# Editing a nanobody against chemosensory protein CSP1

The target is chemosensory protein CSP1 from Endopterygota: MRLIFYSFLIYLAIADERYTTKYDNIDIDAVISTERLLQNYIKCLLDLVVCTEEGSELKKNMPDAIQNDCSKCSDKQKEGSDKLILYLINNKPEYWQLLEEKYDPTGENTKKFIEFKRMMTERTAMYATVSK

The starting nanobody, numbered sequentially along its chain: QVQLQESGGGLVQPGGSLRLSCIASGRTLDDYIVGWFRQVPGKERTFVSGIRVSIGSTYYVNSVKGRFTISRDRAKNTVYLQMNSLKPEDTAVYYCAALDVETLDYYWGQGTQVTVSS

This is the structural model for those sequences.
Amino acid sequence: MRLIFYSFLIYLAIADERYTTKYDNIDIDAVISTERLLQNYIKCLLDLVVCTEEGSELKKNMPDAIQNDCSKCSDKQKEGSDKLILYLINNKPEYWQLLEEKYDPTGENTKKFIEFKRMMTERTAMYATVSK
Amino acid sequence: QVQLQESGGGLVQPGGSLRLSCIASGRTLDDYIVGWFRQVPGKERTFVSGIRVSIGSTYYVNSVKGRFTISRDRAKNTVYLQMNSLKPEDTAVYYCAALDVETLDYYWGQGTQVTVSS
């Protein structure tokens, strides 16, 4: 009993290391193009409203996406989070400012993300600047 | 609800300067991000610069960084945009907007025309 219980706890810990893929089919393009839906996700991330199940999963992986290059994410989650972050930085920097205050208060990870994307496309940095 | 009034637009030569003002009434701007947006006819309104009024942190698009400075006067409930080294591409209607940081509702001013022409 004791060894079986210990093995079960280790298995649960391993199983929780990566994020669930249940919500990998979230249409990020639809979120970006629908202001009310985007605002609801932003409010969820800022703890201003009760999150949907999809929003709760996004909120769980957002710190990792910003701070750790989405190390626990599926490929779809990483693509979706990068697209959302880049959209906010370039088109909704006022929303990004609020998220940065919560999830990247030093601004160091945002700066690295912007510089990496700028190097990849030269046009990514049009709206990308955070300064005090 | 907050009400915004812009002023300070006009006609200037390339290389010139203008200072835009956004005066708020009804509510203090401390609960807002105040942004300047600009619009060229036939195009969407685009972000230029913003300030989190309560803490003073500022943001700029790359095309204006180093030339434009956003600032606040909390006692006058006013936000300014100092525009230096103006270029013809800066020609637009400039709008002040207040973003409520809790509701994400925007409140807009009426706009002020900036024209940079020789």

All structures and outcomes described here are model predictions, and none was measured experimentally.

## CDR3 position 105

The first design carried D105E, which in silico should lower affinity for the target. Neither acidic side chain made a steady contact with CSP1. The binder shifted, and its CDR1 residue I33 lost contact with target E94, but the contacts did not reveal why. The starting sequence remained the current lead.

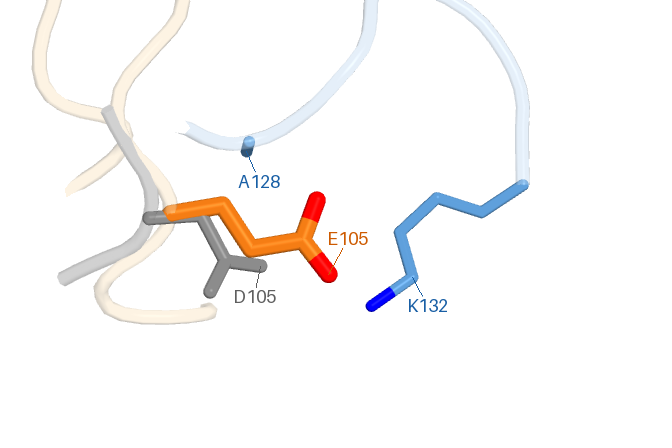
D105E near target A128 and K132, with the old binder overlaid on the new pose, the old side chain gray, the new one orange and target residues blue. In every panel, a dashed line is a polar contact in that particular model; a bond that most other predictions lack is treated as absent in the text.

## CDR2 and the helix around target Q97

For binding the target, S54G/I55R presumably made the nanobody superior to the current lead. Position 54 had no steady contact before or after. I55 had only grazed target E101, whereas R55 lay against it and formed a salt bridge, and binder S57 gained a hydrogen bond to the same glutamate. The new charge pair was a plausible cause, although neither edit was tried alone. This design became the current lead.

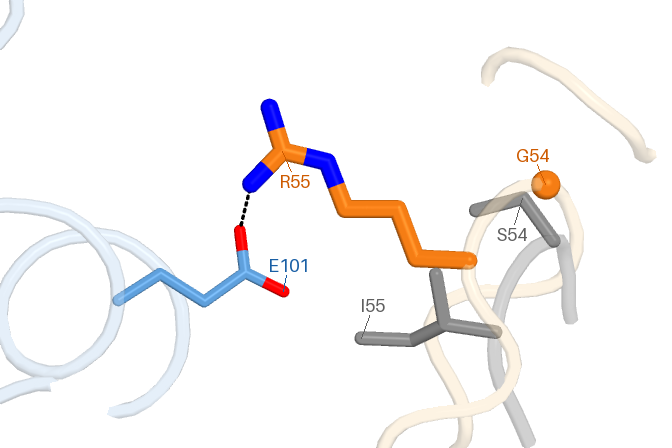
S54G/I55R, shown with target E101.

On the next prediction, Y59L would make binding about the same. The tyrosine had rested against target P93, W96 and Q97, while leucine kept only P93 and picked up K132. This suggested that the aromatic ring was dispensable, and the edit was not carried forward.

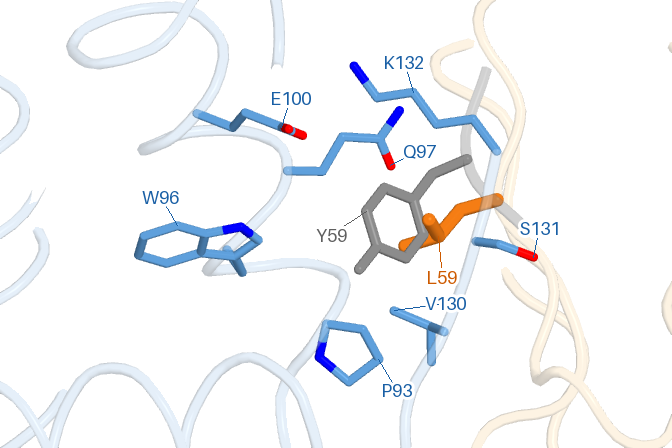
Y59L among target P93, W96, Q97, E100 and K132.

In the R52P variant, the modelled interaction was greatly weakened. R52 had lain against target E101 in a salt bridge, and with proline the binder could not be placed reliably. Proline removes the charge and restricts the backbone, and either could have mattered. The current lead stood.

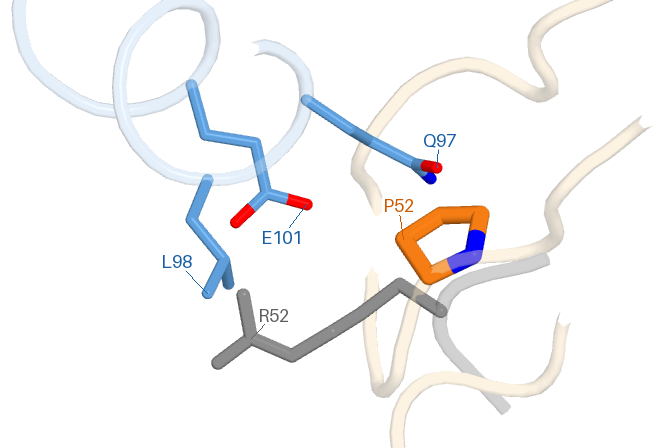
R52P overlaid on the earlier design's pose, with target Q97, L98 and E101.

Introduced into the binder, S57R compromised the predicted affinity and was dropped. Arginine kept the backbone hydrogen bond to target Q97 and traded serine's hydrogen bond to E101 for contact with that residue, a salt bridge with E100 and a hydrogen bond to the P105 backbone. However, binder F37 and F47 lost contact with target E94, and binder Y59 with target W96. The long side chain may have gained its salt bridge at the expense of the surrounding fit.

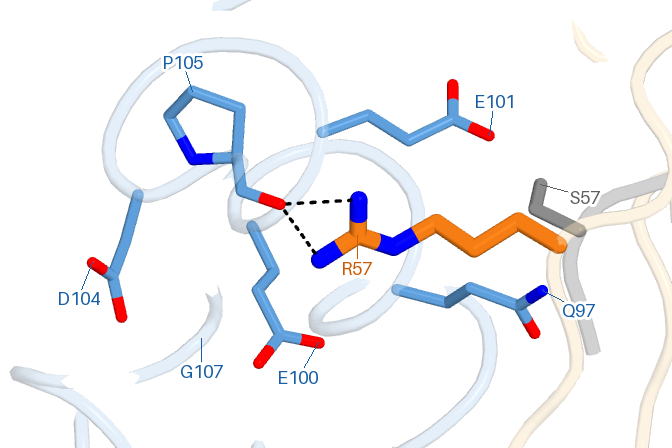
S57R with target Q97, E100, E101 and P105.

The computed verdict on R52D was strongly detrimental, and it too was discarded. No dependable binding pose emerged. Aspartate replaced the positive partner of target E101 with a short, negative side chain, probably turning attraction into repulsion.

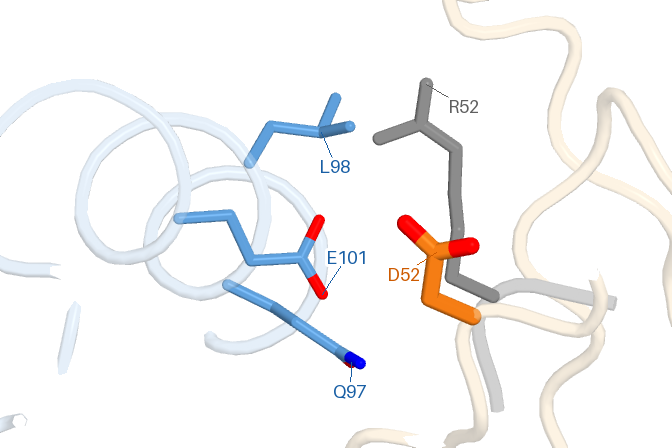
R52D with target Q97, L98 and E101.

In silico, Y59D should sharply lower affinity, so the current lead was unchanged. The model found no convincing arrangement for the complex. Aspartate offers little surface to replace the tyrosine's contacts with target P93, W96 and Q97, and its charge was probably unwelcome near target E100.

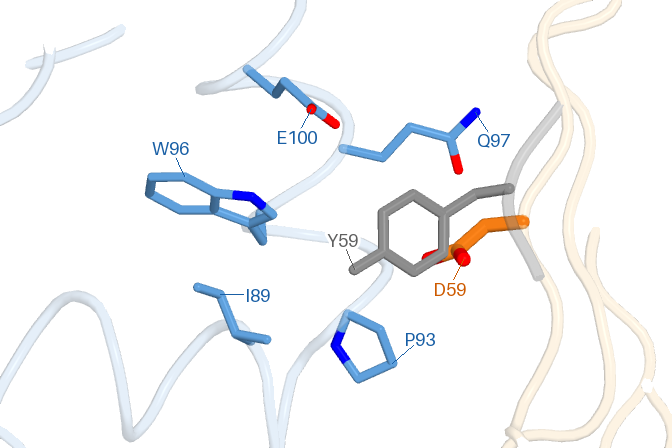
Y59D with target I89, P93, W96, Q97 and E100.

Y59R presumably made the nanobody a better binder than the current lead. Arginine gave up the contacts with target P93 and W96, kept Q97 and formed a salt bridge with E100. It also touched target K132, despite their like charges. With leucine neutral and aspartate harmful here, the results pointed to a preference for positive charge facing E100. The S54G/I55R/Y59R design became the current lead.

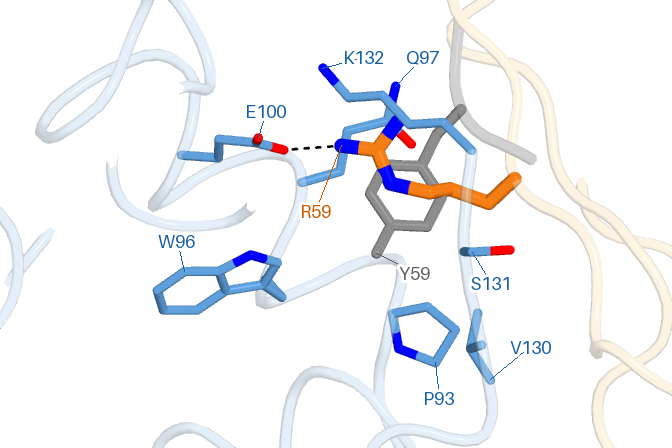
Y59R among target P93, W96, Q97, E100 and K132.

## Packing by CDR1 and CDR3

According to the prediction, I33V/L104V would make binding much weaker. In CDR1, V33 still touched target E94 and L98 but no longer reached Q97. In CDR3, V104 kept the backbone hydrogen bond to target Q39 and the contact with K43, but exchanged I42 for Y95. Shortening both hydrophobic side chains likely loosened the fit, though their separate effects were unknown. Neither edit was kept.

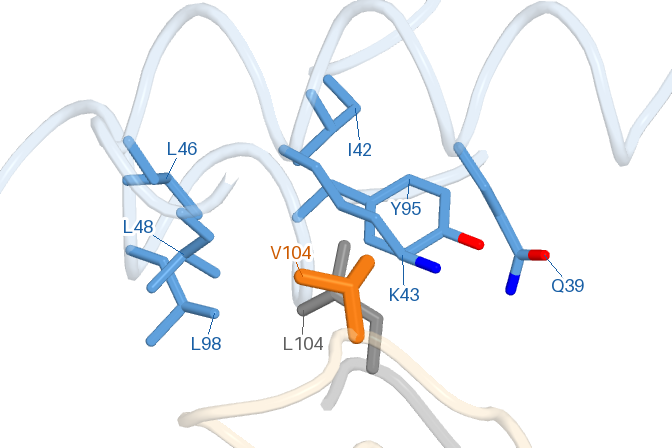
L104V with target Q39, I42, K43, Y95 and L98.

In the T103W variant, the predicted interaction was weakened, and threonine stayed. Both residues hydrogen-bonded to target K43 through the backbone, and the large indole ring found no partner. The contacts left the decline unexplained.

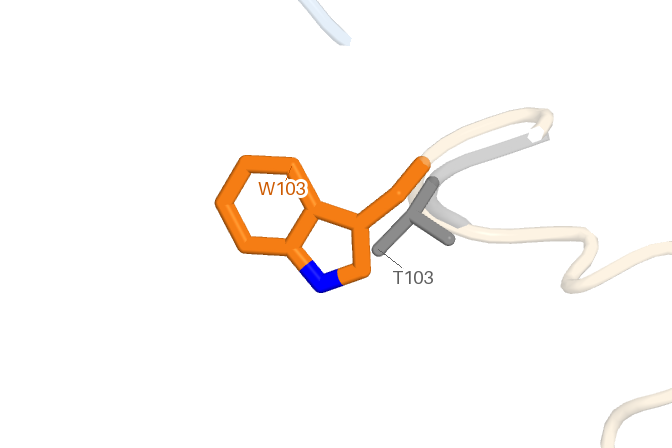
T103W, with no target residue close enough to be drawn.

## CDR2 beside target Q97 and E101

Placing S57H in the binder severely compromised its computed affinity, and the edit was rejected. Serine had hydrogen-bonded to target Q97, whereas histidine only brushed Q97 and E101. Binder R52 also lost its close packing with E101, and binder N62 its contacts with target T129 and S131. Since arginine had also fared poorly, this position seemed to suit a small side chain.

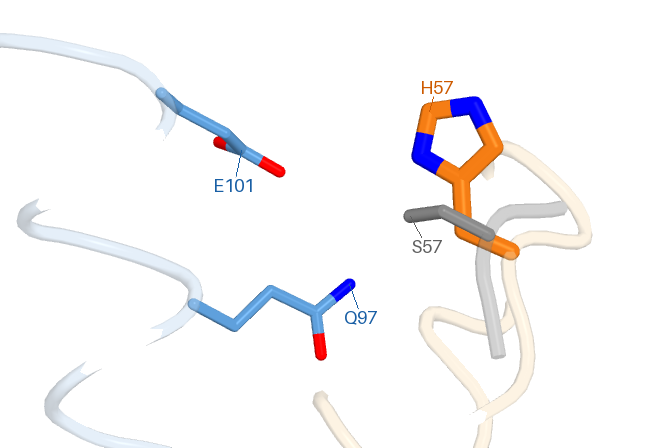
S57H with target Q97 and E101.

R52K was judged detrimental to predicted binding and was set aside. Lysine preserved both the packing and the salt bridge with target E101, although binder R55 no longer lay as closely against that glutamate. The milder loss than with proline or aspartate suggested that charge mattered. Arginine's broader guanidinium group might add something, but the contacts did not establish this.

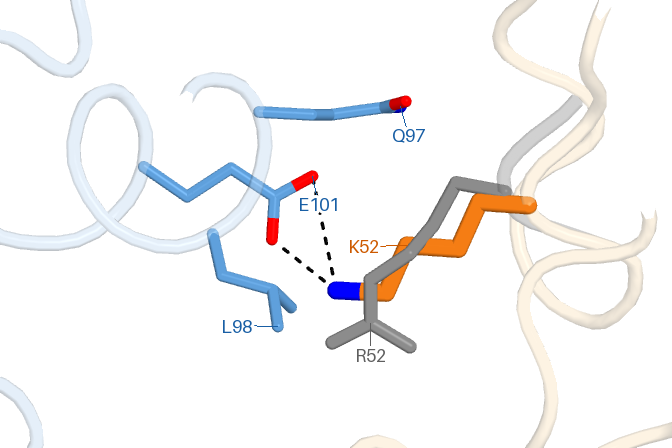
R52K with target Q97, L98 and E101.

## CDR3 positions 102 to 106

In silico, L104V/Y106F should greatly lower affinity, leaving the current lead in place. The complex could not be modelled with confidence. Valine shortened the side chain that had touched target I42 and K43, and phenylalanine lacked the hydroxyl with which Y106 had hydrogen-bonded to target E94. Both designs containing L104V had fared badly, which cast suspicion on that edit without isolating it.

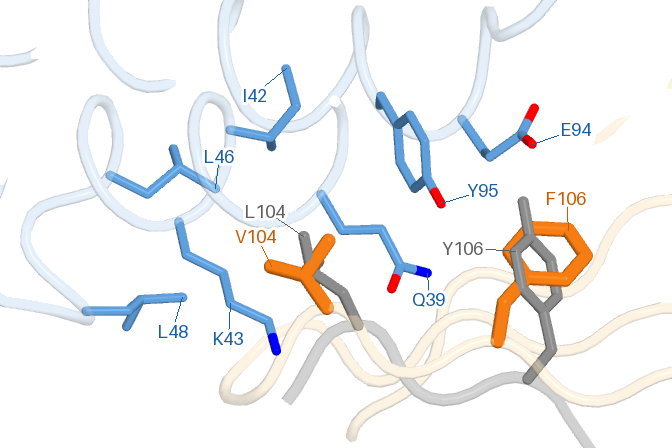
L104V/Y106F with target Q39, I42, K43, E94 and Y95.

As a binder, T103W/L104W was presumably far inferior to the current lead and was not retained. No reliable pose was found, so the fate of the backbone hydrogen bonds to target K43 and Q39 was unknown. Because T103W alone had cost less, L104W probably added to the damage, perhaps by crowding the space beside target I42 and K43.

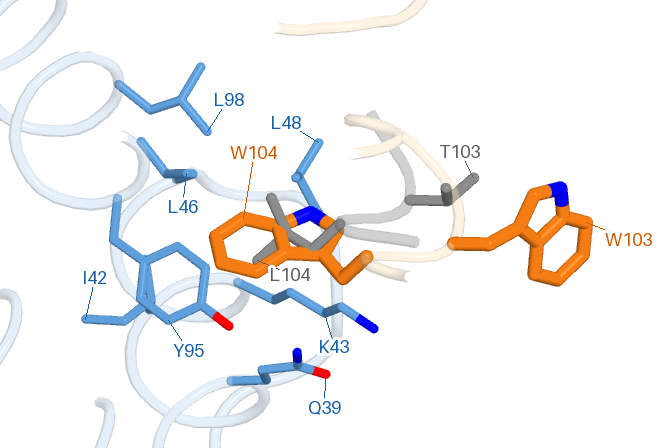
T103W/L104W with target Q39, I42, K43, L46, L48 and Y95.

On the following prediction, Y106R would make binding stronger. Tyrosine had rested against target E94 and Y95 and hydrogen-bonded to E94. Arginine gave up that packing for a salt bridge with E94, which apparently outweighed the nearby positive charge of target K92. Elsewhere, binder F37 regained contact with E94 and binder S57 its hydrogen bond to target E101, while binder R52 and R55 packed less closely with E101. This design became the current lead.

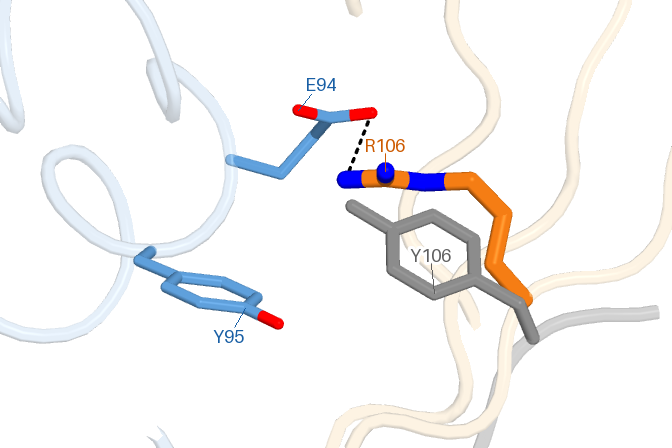
Y106R with target E94 and Y95.

In the E102T variant, the modelled interaction was essentially preserved. Glutamate had made only glancing contact with target K43 and L48, while threonine settled against L48. The closer contact brought no clear benefit, and the edit was not carried forward.

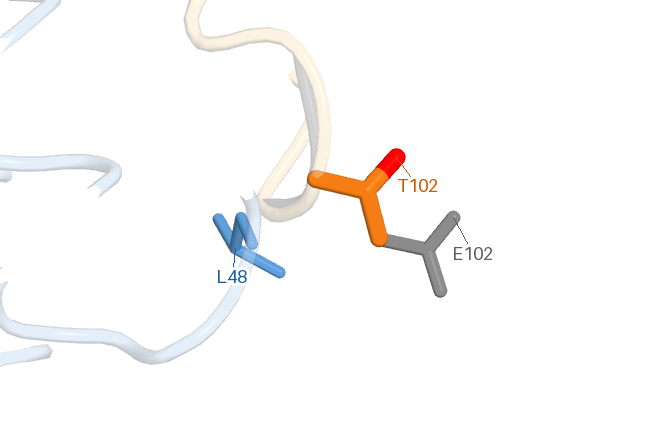
E102T with target L48.

## The interface as a whole

The best design overall carried S54G/I55R/Y59R/Y106R. It was predicted to bind far better than the starting nanobody, with moderate confidence in the modelled interface.

Its sequence was: QVQLQESGGGLVQPGGSLRLSCIASGRTLDDYIVGWFRQVPGKERTFVSGIRVGRGSTRYVNSVKGRFTISRDRAKNTVYLQMNSLKPEDTAVYYCAALDVETLDRYWGQGTQVTVSS

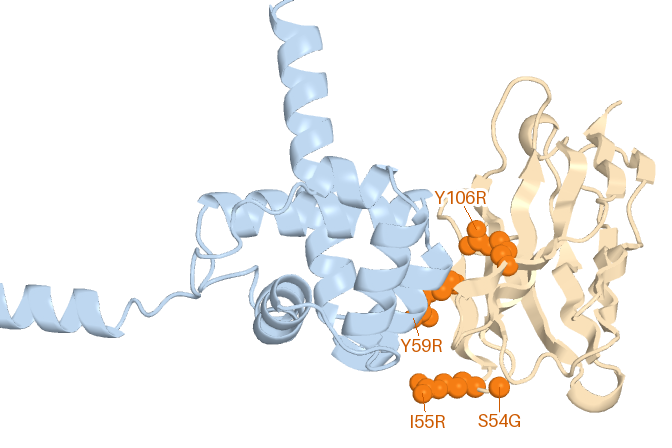
The whole final complex, with the target pale blue, the binder pale orange and side chains that differ from the start shown as orange spheres.

The predictions favored positive charge facing the target's helical glutamates: binder R52 and R55 with E101, R59 with E100, and R106 with E94. Arginine was preferred over lysine at position 52, and its benefit at 55 was seen only together with S54G. Placement mattered, because binder position 57 did best with a small serine that hydrogen-bonded to target Q97 and E101.

Hydrophobic binder residues supported these charge pairs. I33, L99 and V101 covered the target's E94, Y95, Q97 and L98, with framework F37 and F47 against E94 and P93. Binder L104 lay against target Q39, I42, K43 and Y95, and the backbone at positions 103 and 104 hydrogen-bonded to K43 and Q39. The predictions favored keeping leucine at 104 and isoleucine at 33, although these were changed only alongside other edits.

The models argued against aspartate at binder positions 52 and 59, proline at 52, bulky side chains at 57, tryptophan at 103 and glutamate at 105. For this target, they favored arginines positioned to reach its glutamates, with the neighboring hydrophobic fit left intact.